How does a binder grip a surface where acidic side chains sit among hydrophobic and aromatic ones? Covering nonpolar groups is usually favorable, but a carboxylate that loses its water needs hydrogen bonds in return. The protein with UniProt accession Q75QN6 poses this problem to a nanobody. All structures and outcomes here are computed rather than measured, with binding judged from predicted interfaces.

Target sequence: KPSMIQENLFIGGGLAARSIYTLQHLGITHVLCLCANEIGQSDTQYPDLFEYQNFSITDDEDSNIESIFQEALDFIKHGEETGGKILVHCFEGRSRSATVVLAYLMLQKKLTLLEAWSKLRKVHRRAQPNDGFARILINLDKKCHG

Starting nanobody: QVQLQESGGGLVQPGGSLRLSCAASGFTFSSYWMYWVRQAPEKGLEWVSTITENAGGTKYADSVKGRFTVSRDNAKNTLYLQMNSLKPEDAAQYYCAKYGSSYRTEGYDYRGQGTQVTVSS

In silico complex, binder last:
Amino acid sequence: KPSMIQENLFIGGGLAARSIYTLQHLGITHVLCLCANEIGQSDTQYPDLFEYQNFSITDDEDSNIESIFQEALDFIKHGEETGGKILVHCFEGRSRSATVVLAYLMLQKKLTLLEAWSKLRKVHRRAQPNDGFARILINLDKKCHG
Amino acid sequence: QVQLQESGGGLVQPGGSLRLSCAASGFTFSSYWMYWVRQAPEKGLEWVSTITENAGGTKYADSVKGRFTVSRDNAKNTLYLQMNSLKPEDAAQYYCAKYGSSYRTEGYDYRGQGTQVTVSS
Repeated sequence: KPSMIQENLFIGGGLAARSIYTLQHLGITHVLCLCANEIGQSDTQYPDLFEYQNFSITDDEDSNIESIFQEALDFIKHGEETGGKILVHCFEGRSRSATVVLAYLMLQKKLTLLEAWSKLRKVHRRAQPNDGFARILINLDKKCHG
Repeated sequence: QVQLQESGGGLVQPGGSLRLSCAASGFTFSSYWMYWVRQAPEKGLEWVSTITENAGGTKYADSVKGRFTVSRDNAKNTLYLQMNSLKPEDAAQYYCAKYGSSYRTEGYDYRGQGTQVTVSS
């Protein structure tokens, strides 16, 4: 089941993304997938139910997840501004999706990394960016707050 | 390459009706969700309505719900907005839009020049 981070924003794994009836019941309209080449989403997409944005980011410490932050944030903002709710997911719902959600909270909602982490962990205890992603987030926090 | 051209705006009295059209070219229209947005003077863009690829779903901003109807004709590459019971607060420049990720643009991928709706009190 996806975790609700805030009214219009949810996080989950591949199982949550495949739970179509649950997503419809929650009112989700937009799906941001970070693991497109791992879950066969091209075979199970429902474009008349959800608007999708797909990325293929590996959960490796040297993956350049920061390169997609702005596009991911733009998609989340698009969903919010058009009356929708957004699911951000990766395969396990632990690292890639958590990293993108933390980046969103820091860049869009102006939270420090500590504040964003506390908010996310309250509702999604699985959240655990890998060490490389954690370093990216720490550097981002320094850029935003000195 | 992407072209969207809005038409059908004009001057109307409160309580009146208008039907907006949006002619689309330069992309596969039937593969995209389409949006109506509007902008009043000195204000930001306000989302008005959404329609899915095959018109299986529609959504509306609370301020227009029950008064506006979005529709599309994929064979003609045209998006429509039927506006009934118009109010002075509906006066704005209206745009049709799509979201696309192929060029990684901020917000909406493209919108046309818009069509002006004016509601005289």

Numbering is sequential along each chain and follows no antibody scheme. At the start, the binder's CDR1 sets W33 against target T29, L49, F50 and E51, and Y35 against target E51, H78 and T82. CDR2 meets the target loop at P47 and D48, while CDR3 reaches the helix bearing target F75, H78 and T82.

## Trial 1: E106G

E106G, in CDR3, leaves predicted binding about the same, and the start remains the running best. Neither glutamate nor glycine has a steady target partner here. Elsewhere, binder S102 gains a hydrogen bond to target D74, while some packing on target D48 and G83 is lost.

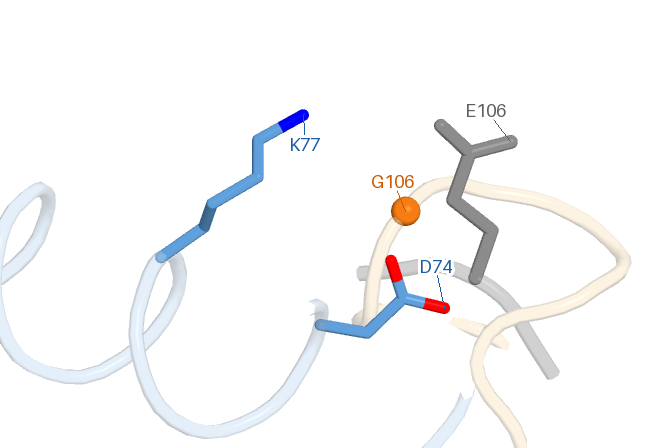
E106G near target D74 and K77, with the old side chain in gray, the new residue in orange and the target's residues in blue. In every panel, a dashed line is a polar contact in that particular model; the discussion ignores those that don't recur across predictions.

## Trial 2: W33M and S101R

Together, W33M in CDR1 and S101R in CDR3 are predicted to be severely damaging, and neither is kept. The model cannot place this binder reliably. Methionine lacks tryptophan's broad ring and the NH that can bond to the backbone of target P47, whereas S101 has no steady contact to lose. This pair alone cannot separate the two effects.

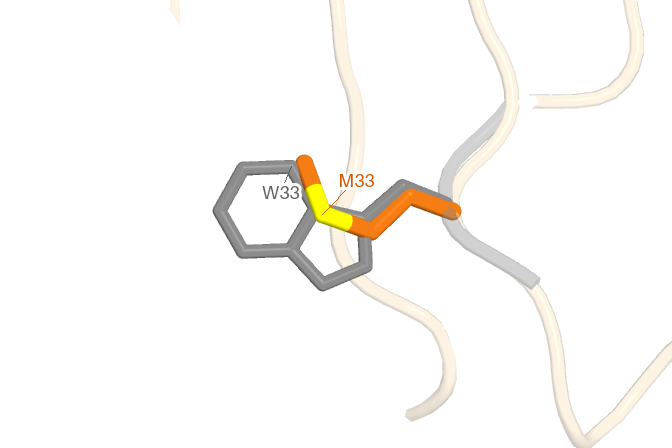
W33M, with the old binder laid onto the new pose.

## Trial 3: S101R

S101R alone is predicted to be tolerated but offers no advantage, so it is set aside. Like serine, arginine finds no lasting partner, although binder N54 and S102 gain hydrogen bonds to target D48 and Q53, respectively. By inference, W33M is the main source of the previous loss.

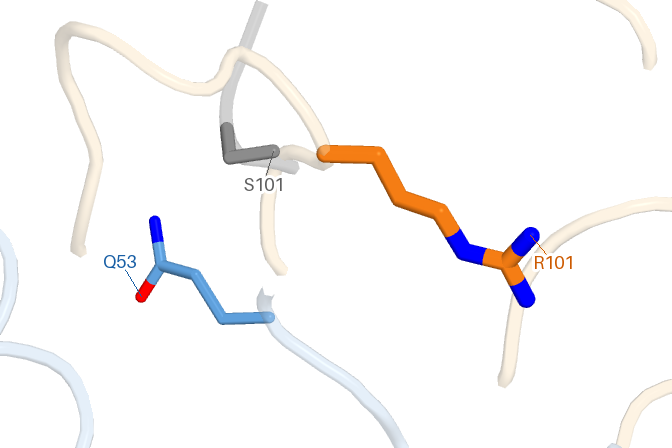
S101R, shown with target Q53.

## Trial 4: E106Y

With E106Y the modelled interaction gets stronger, and this variant becomes the running best. Glutamate makes no steady contact, and tyrosine only grazes target D74, so the contacts do not explain the gain. Removing a negative charge near an acidic surface seems insufficient, since glycine does that without benefit.

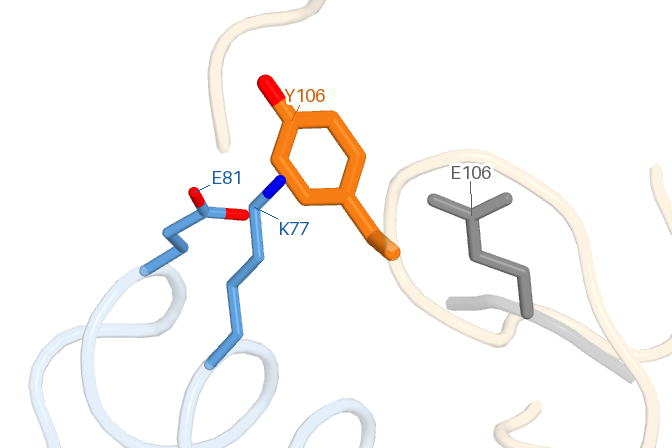
E106Y near target K77 and E81, with the old binder laid onto the new pose.

## Trial 5: E53N

Predicted affinity holds level with E53N in CDR2, and the change is not kept. Glutamate rests on target P47 and bonds through its own backbone to target D48. Asparagine stays against that proline and hydrogen-bonds to the aspartate's backbone and side chain. Packing elsewhere is both gained and lost.

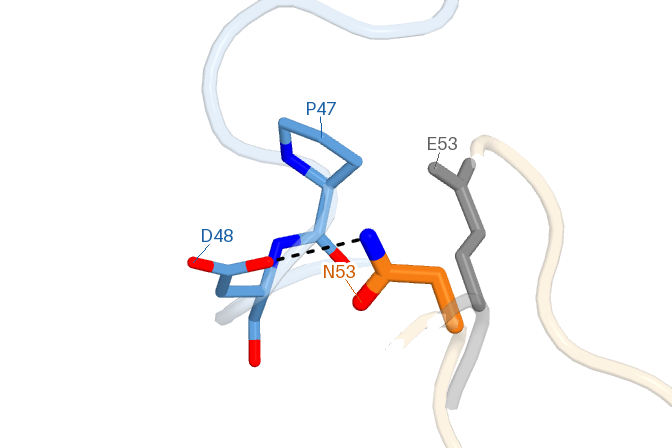
E53N beside target P47 and D48.

## Trial 6: W33I

W33I is predicted to impair binding greatly and is discarded. Tryptophan lies across target L49, F50 and E51 and bonds to the backbone of target P47, but isoleucine yields no dependable complex. Hydrophobicity alone appears inadequate, perhaps because a short, branched side chain offers neither a flat face nor a donor.

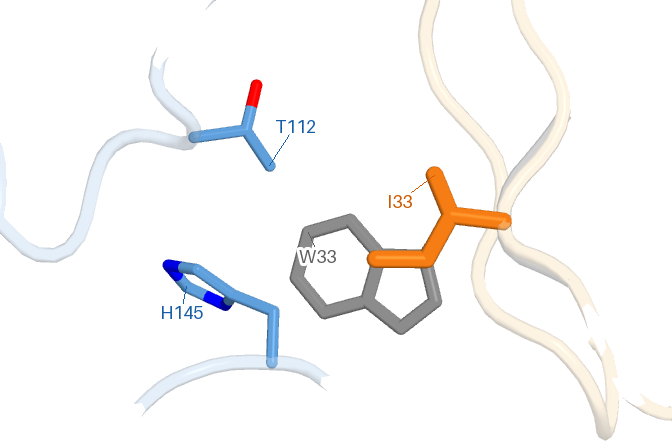
W33I with target T112 and H145, the old binder overlaid on the new pose.

## Trial 7: E53F

The E53F variant is probably less likely to bind, by the model, so the running best stands. Phenylalanine lies against target P47 and D48, but the backbone hydrogen bond from position 53 to that aspartate disappears. Binder N54 also switches from backbone to side-chain bonding. Covering a carboxylate with a nonpolar ring may carry a cost.

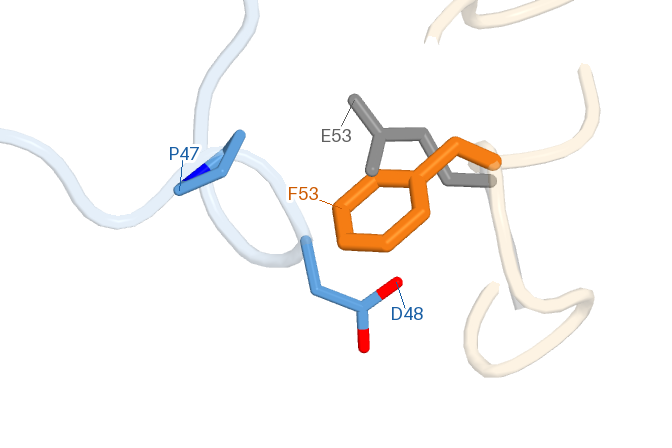
E53F beside target P47 and D48.

## Trial 8: E53T

Predicted affinity rises slightly with E53T, which is carried forward. Threonine trades glutamate's backbone bond and its packing on target P47 for a side-chain hydrogen bond to target D48. Binder Y99 loses its bond to the backbone of target F75. A small hydroxyl-bearing residue may suit this spot; charge removal alone is an unlikely explanation, as asparagine and phenylalanine bring no gain.

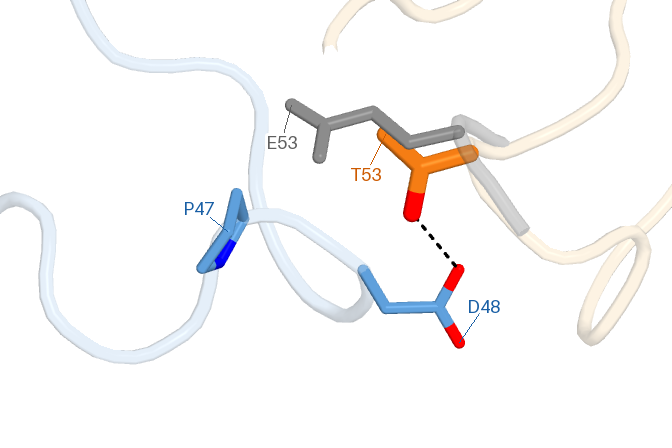
E53T beside target P47 and D48.

## Trial 9: Y35N

The modelled interaction gets weaker with Y35N in CDR1, so tyrosine stays. It hydrogen-bonds to target E51 and H78. Asparagine keeps the bond to the glutamate but only rests against the histidine. The binder also shifts, bringing its S31 and Y32 to target T44 and D43. Tyrosine's reach plausibly helps it bridge the target's strand and helix.

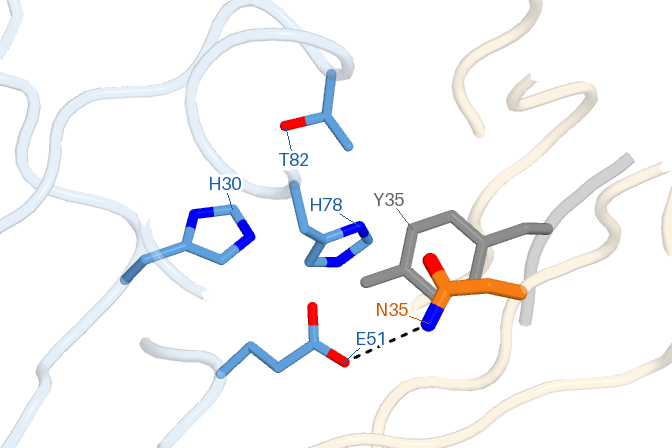
Y35N among target H30, E51, H78 and T82.

## Trial 10: T52S and N54G

T52S and N54G, both in CDR2, are together predicted to improve binding, and both enter the running best. The old residues only brush target D48. Now binder S52 bonds to its side chain and backbone, and binder G54 adds a backbone hydrogen bond to it. Binder Y99 regains its bond to target F75. Smaller residues may let the loop approach the aspartate more closely, though neither change is tested alone.

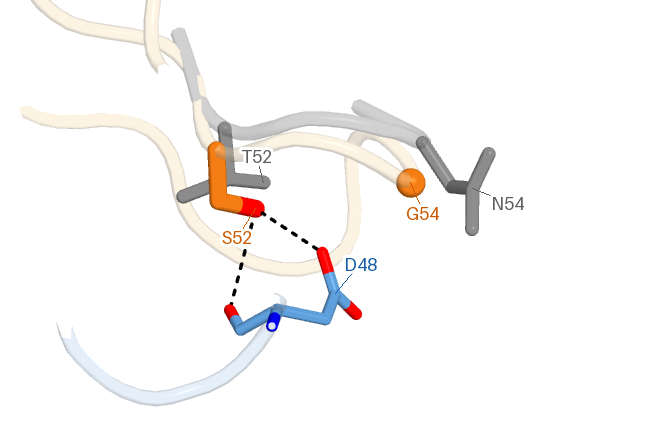
T52S and N54G around target D48.

## Trial 11: A55Q, K59H and Y108N

With A55Q and K59H in CDR2 and Y108N in CDR3, predicted affinity falls sharply, and the set is dropped. In the running best, A55 skims target D48, K59 lies against target G83, and Y108 covers target H78 and T82. The variant's placement is too uncertain to read new contacts, and no single change can be blamed.

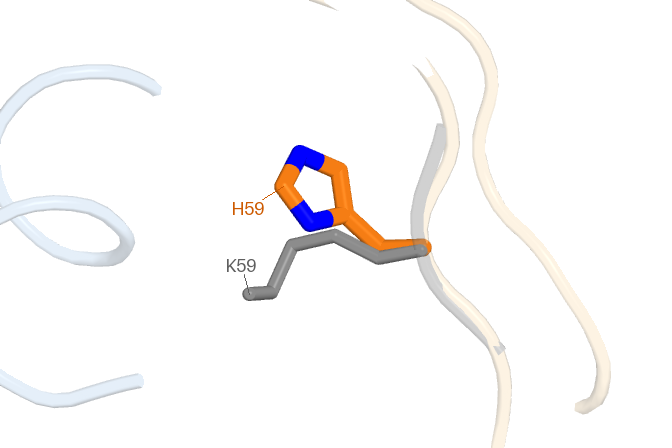
K59H, with the old binder laid onto the new pose.

## Trial 12: W33Y, G56Y and T105N

Combining W33Y, G56Y and T105N, one in each CDR, makes the design far less likely to bind, by the model. None is kept, and no convincing binding arrangement emerges. Tyrosine may not replace tryptophan's spread over target T29, L49, F50 and E51. However, the changes at binder G56 and T105, which lightly touch target D48 and D74, could also contribute.

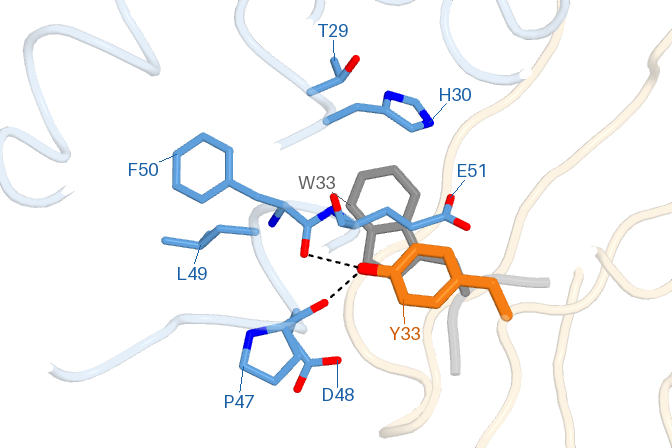
W33Y with target T29, H30 and the stretch from P47 to E51.

## Trial 13: A55G, G57S and K59Y

The CDR2 changes A55G, G57S and K59Y are predicted to be advantageous as a group, and all are carried forward. Where alanine makes only glancing contact, the G55 backbone hydrogen-bonds to target D48, as does that of binder G56. Position 57, previously unengaged, bonds through serine to the aspartate's backbone. Position 59 moves its packing from target G83 to target T29. The loop seems to enclose the aspartate more fully, but the credit cannot be divided.

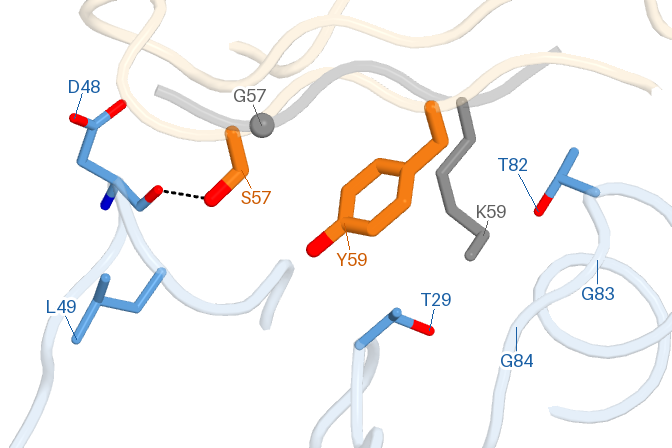
K59Y and G57S with target T29, D48, L49, T82, G83 and G84.

## Trial 14: W33V

W33V makes the modelled interaction much weaker and is rejected. The model finds no trustworthy orientation for the binder. Valine is presumably too small to span target L49, F50 and E51, and its side chain cannot hydrogen-bond to target P47. Even the reshaped CDR2 does not compensate.

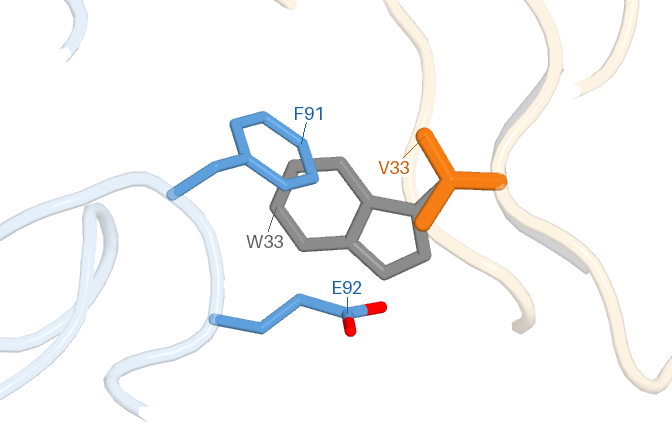
W33V with target F91 and E92, the old binder overlaid on the new pose.

## Trial 15: G55K

G55K is predicted to be highly damaging, so glycine stays. Its backbone bonds to target D48, whereas the lysine variant cannot be placed with confidence. A positive charge near aspartate looks attractive, but this turn probably needs the compactness or backbone freedom of a very small residue.

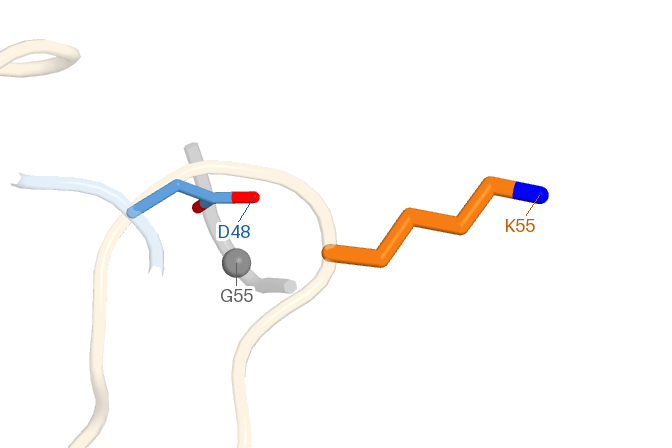
G55K, shown with target D48.

## Trial 16: Y99L

Predicted affinity falls steeply with Y99L in CDR3, and the running best is unchanged. Tyrosine sits against target F75 and H78 and bonds to the F75 backbone. Leucine touches target E51 and H78 instead, while binder Y35 loses its hydrogen bonds to target H30 and H78. This suggests that Y99 both holds the helix and supports its neighbor's contacts.

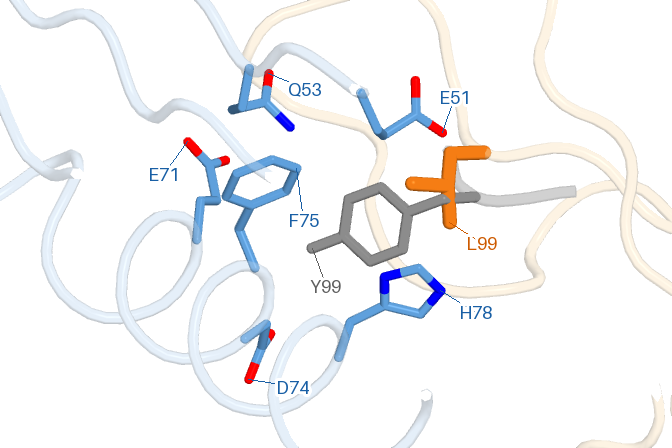
Y99L among target E51, Q53, E71, D74, F75 and H78.

## The overall best and what the target wants

The design from trial 13 is the overall best and is predicted to bind far better than the start. It carries T52S, E53T, N54G, A55G, G57S, K59Y and E106Y.

Final sequence: QVQLQESGGGLVQPGGSLRLSCAASGFTFSSYWMYWVRQAPEKGLEWVSTISTGGGSTYYADSVKGRFTVSRDNAKNTLYLQMNSLKPEDAAQYYCAKYGSSYRTYGYDYRGQGTQVTVSS

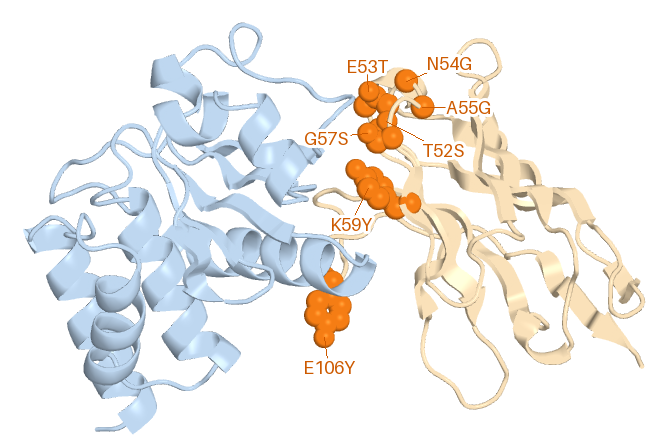
The whole final complex, with the target in pale blue, the binder in pale orange and side chains that differ from the start as orange spheres.

The predictions favor an interface carried by aromatic residues that also donate hydrogen bonds. Binder W33 covers target L49, F50 and E51 while bonding to P47; binder Y35 links target H30, E51 and H78; and binder Y99 holds target F75 and H78. Binder W47, Y59 and Y108 add packing, and tyrosine is favored at 106 for unclear reasons.

Around target D48, the predictions favor a compact CDR2, with serine or threonine at 52, 53 and 57 and glycines at 54 to 56 offering their backbone NH groups. They argue against aliphatic replacements at 33 and 99, a short amide at 35, lysine at 55 and, less certainly, a nonpolar ring at 53.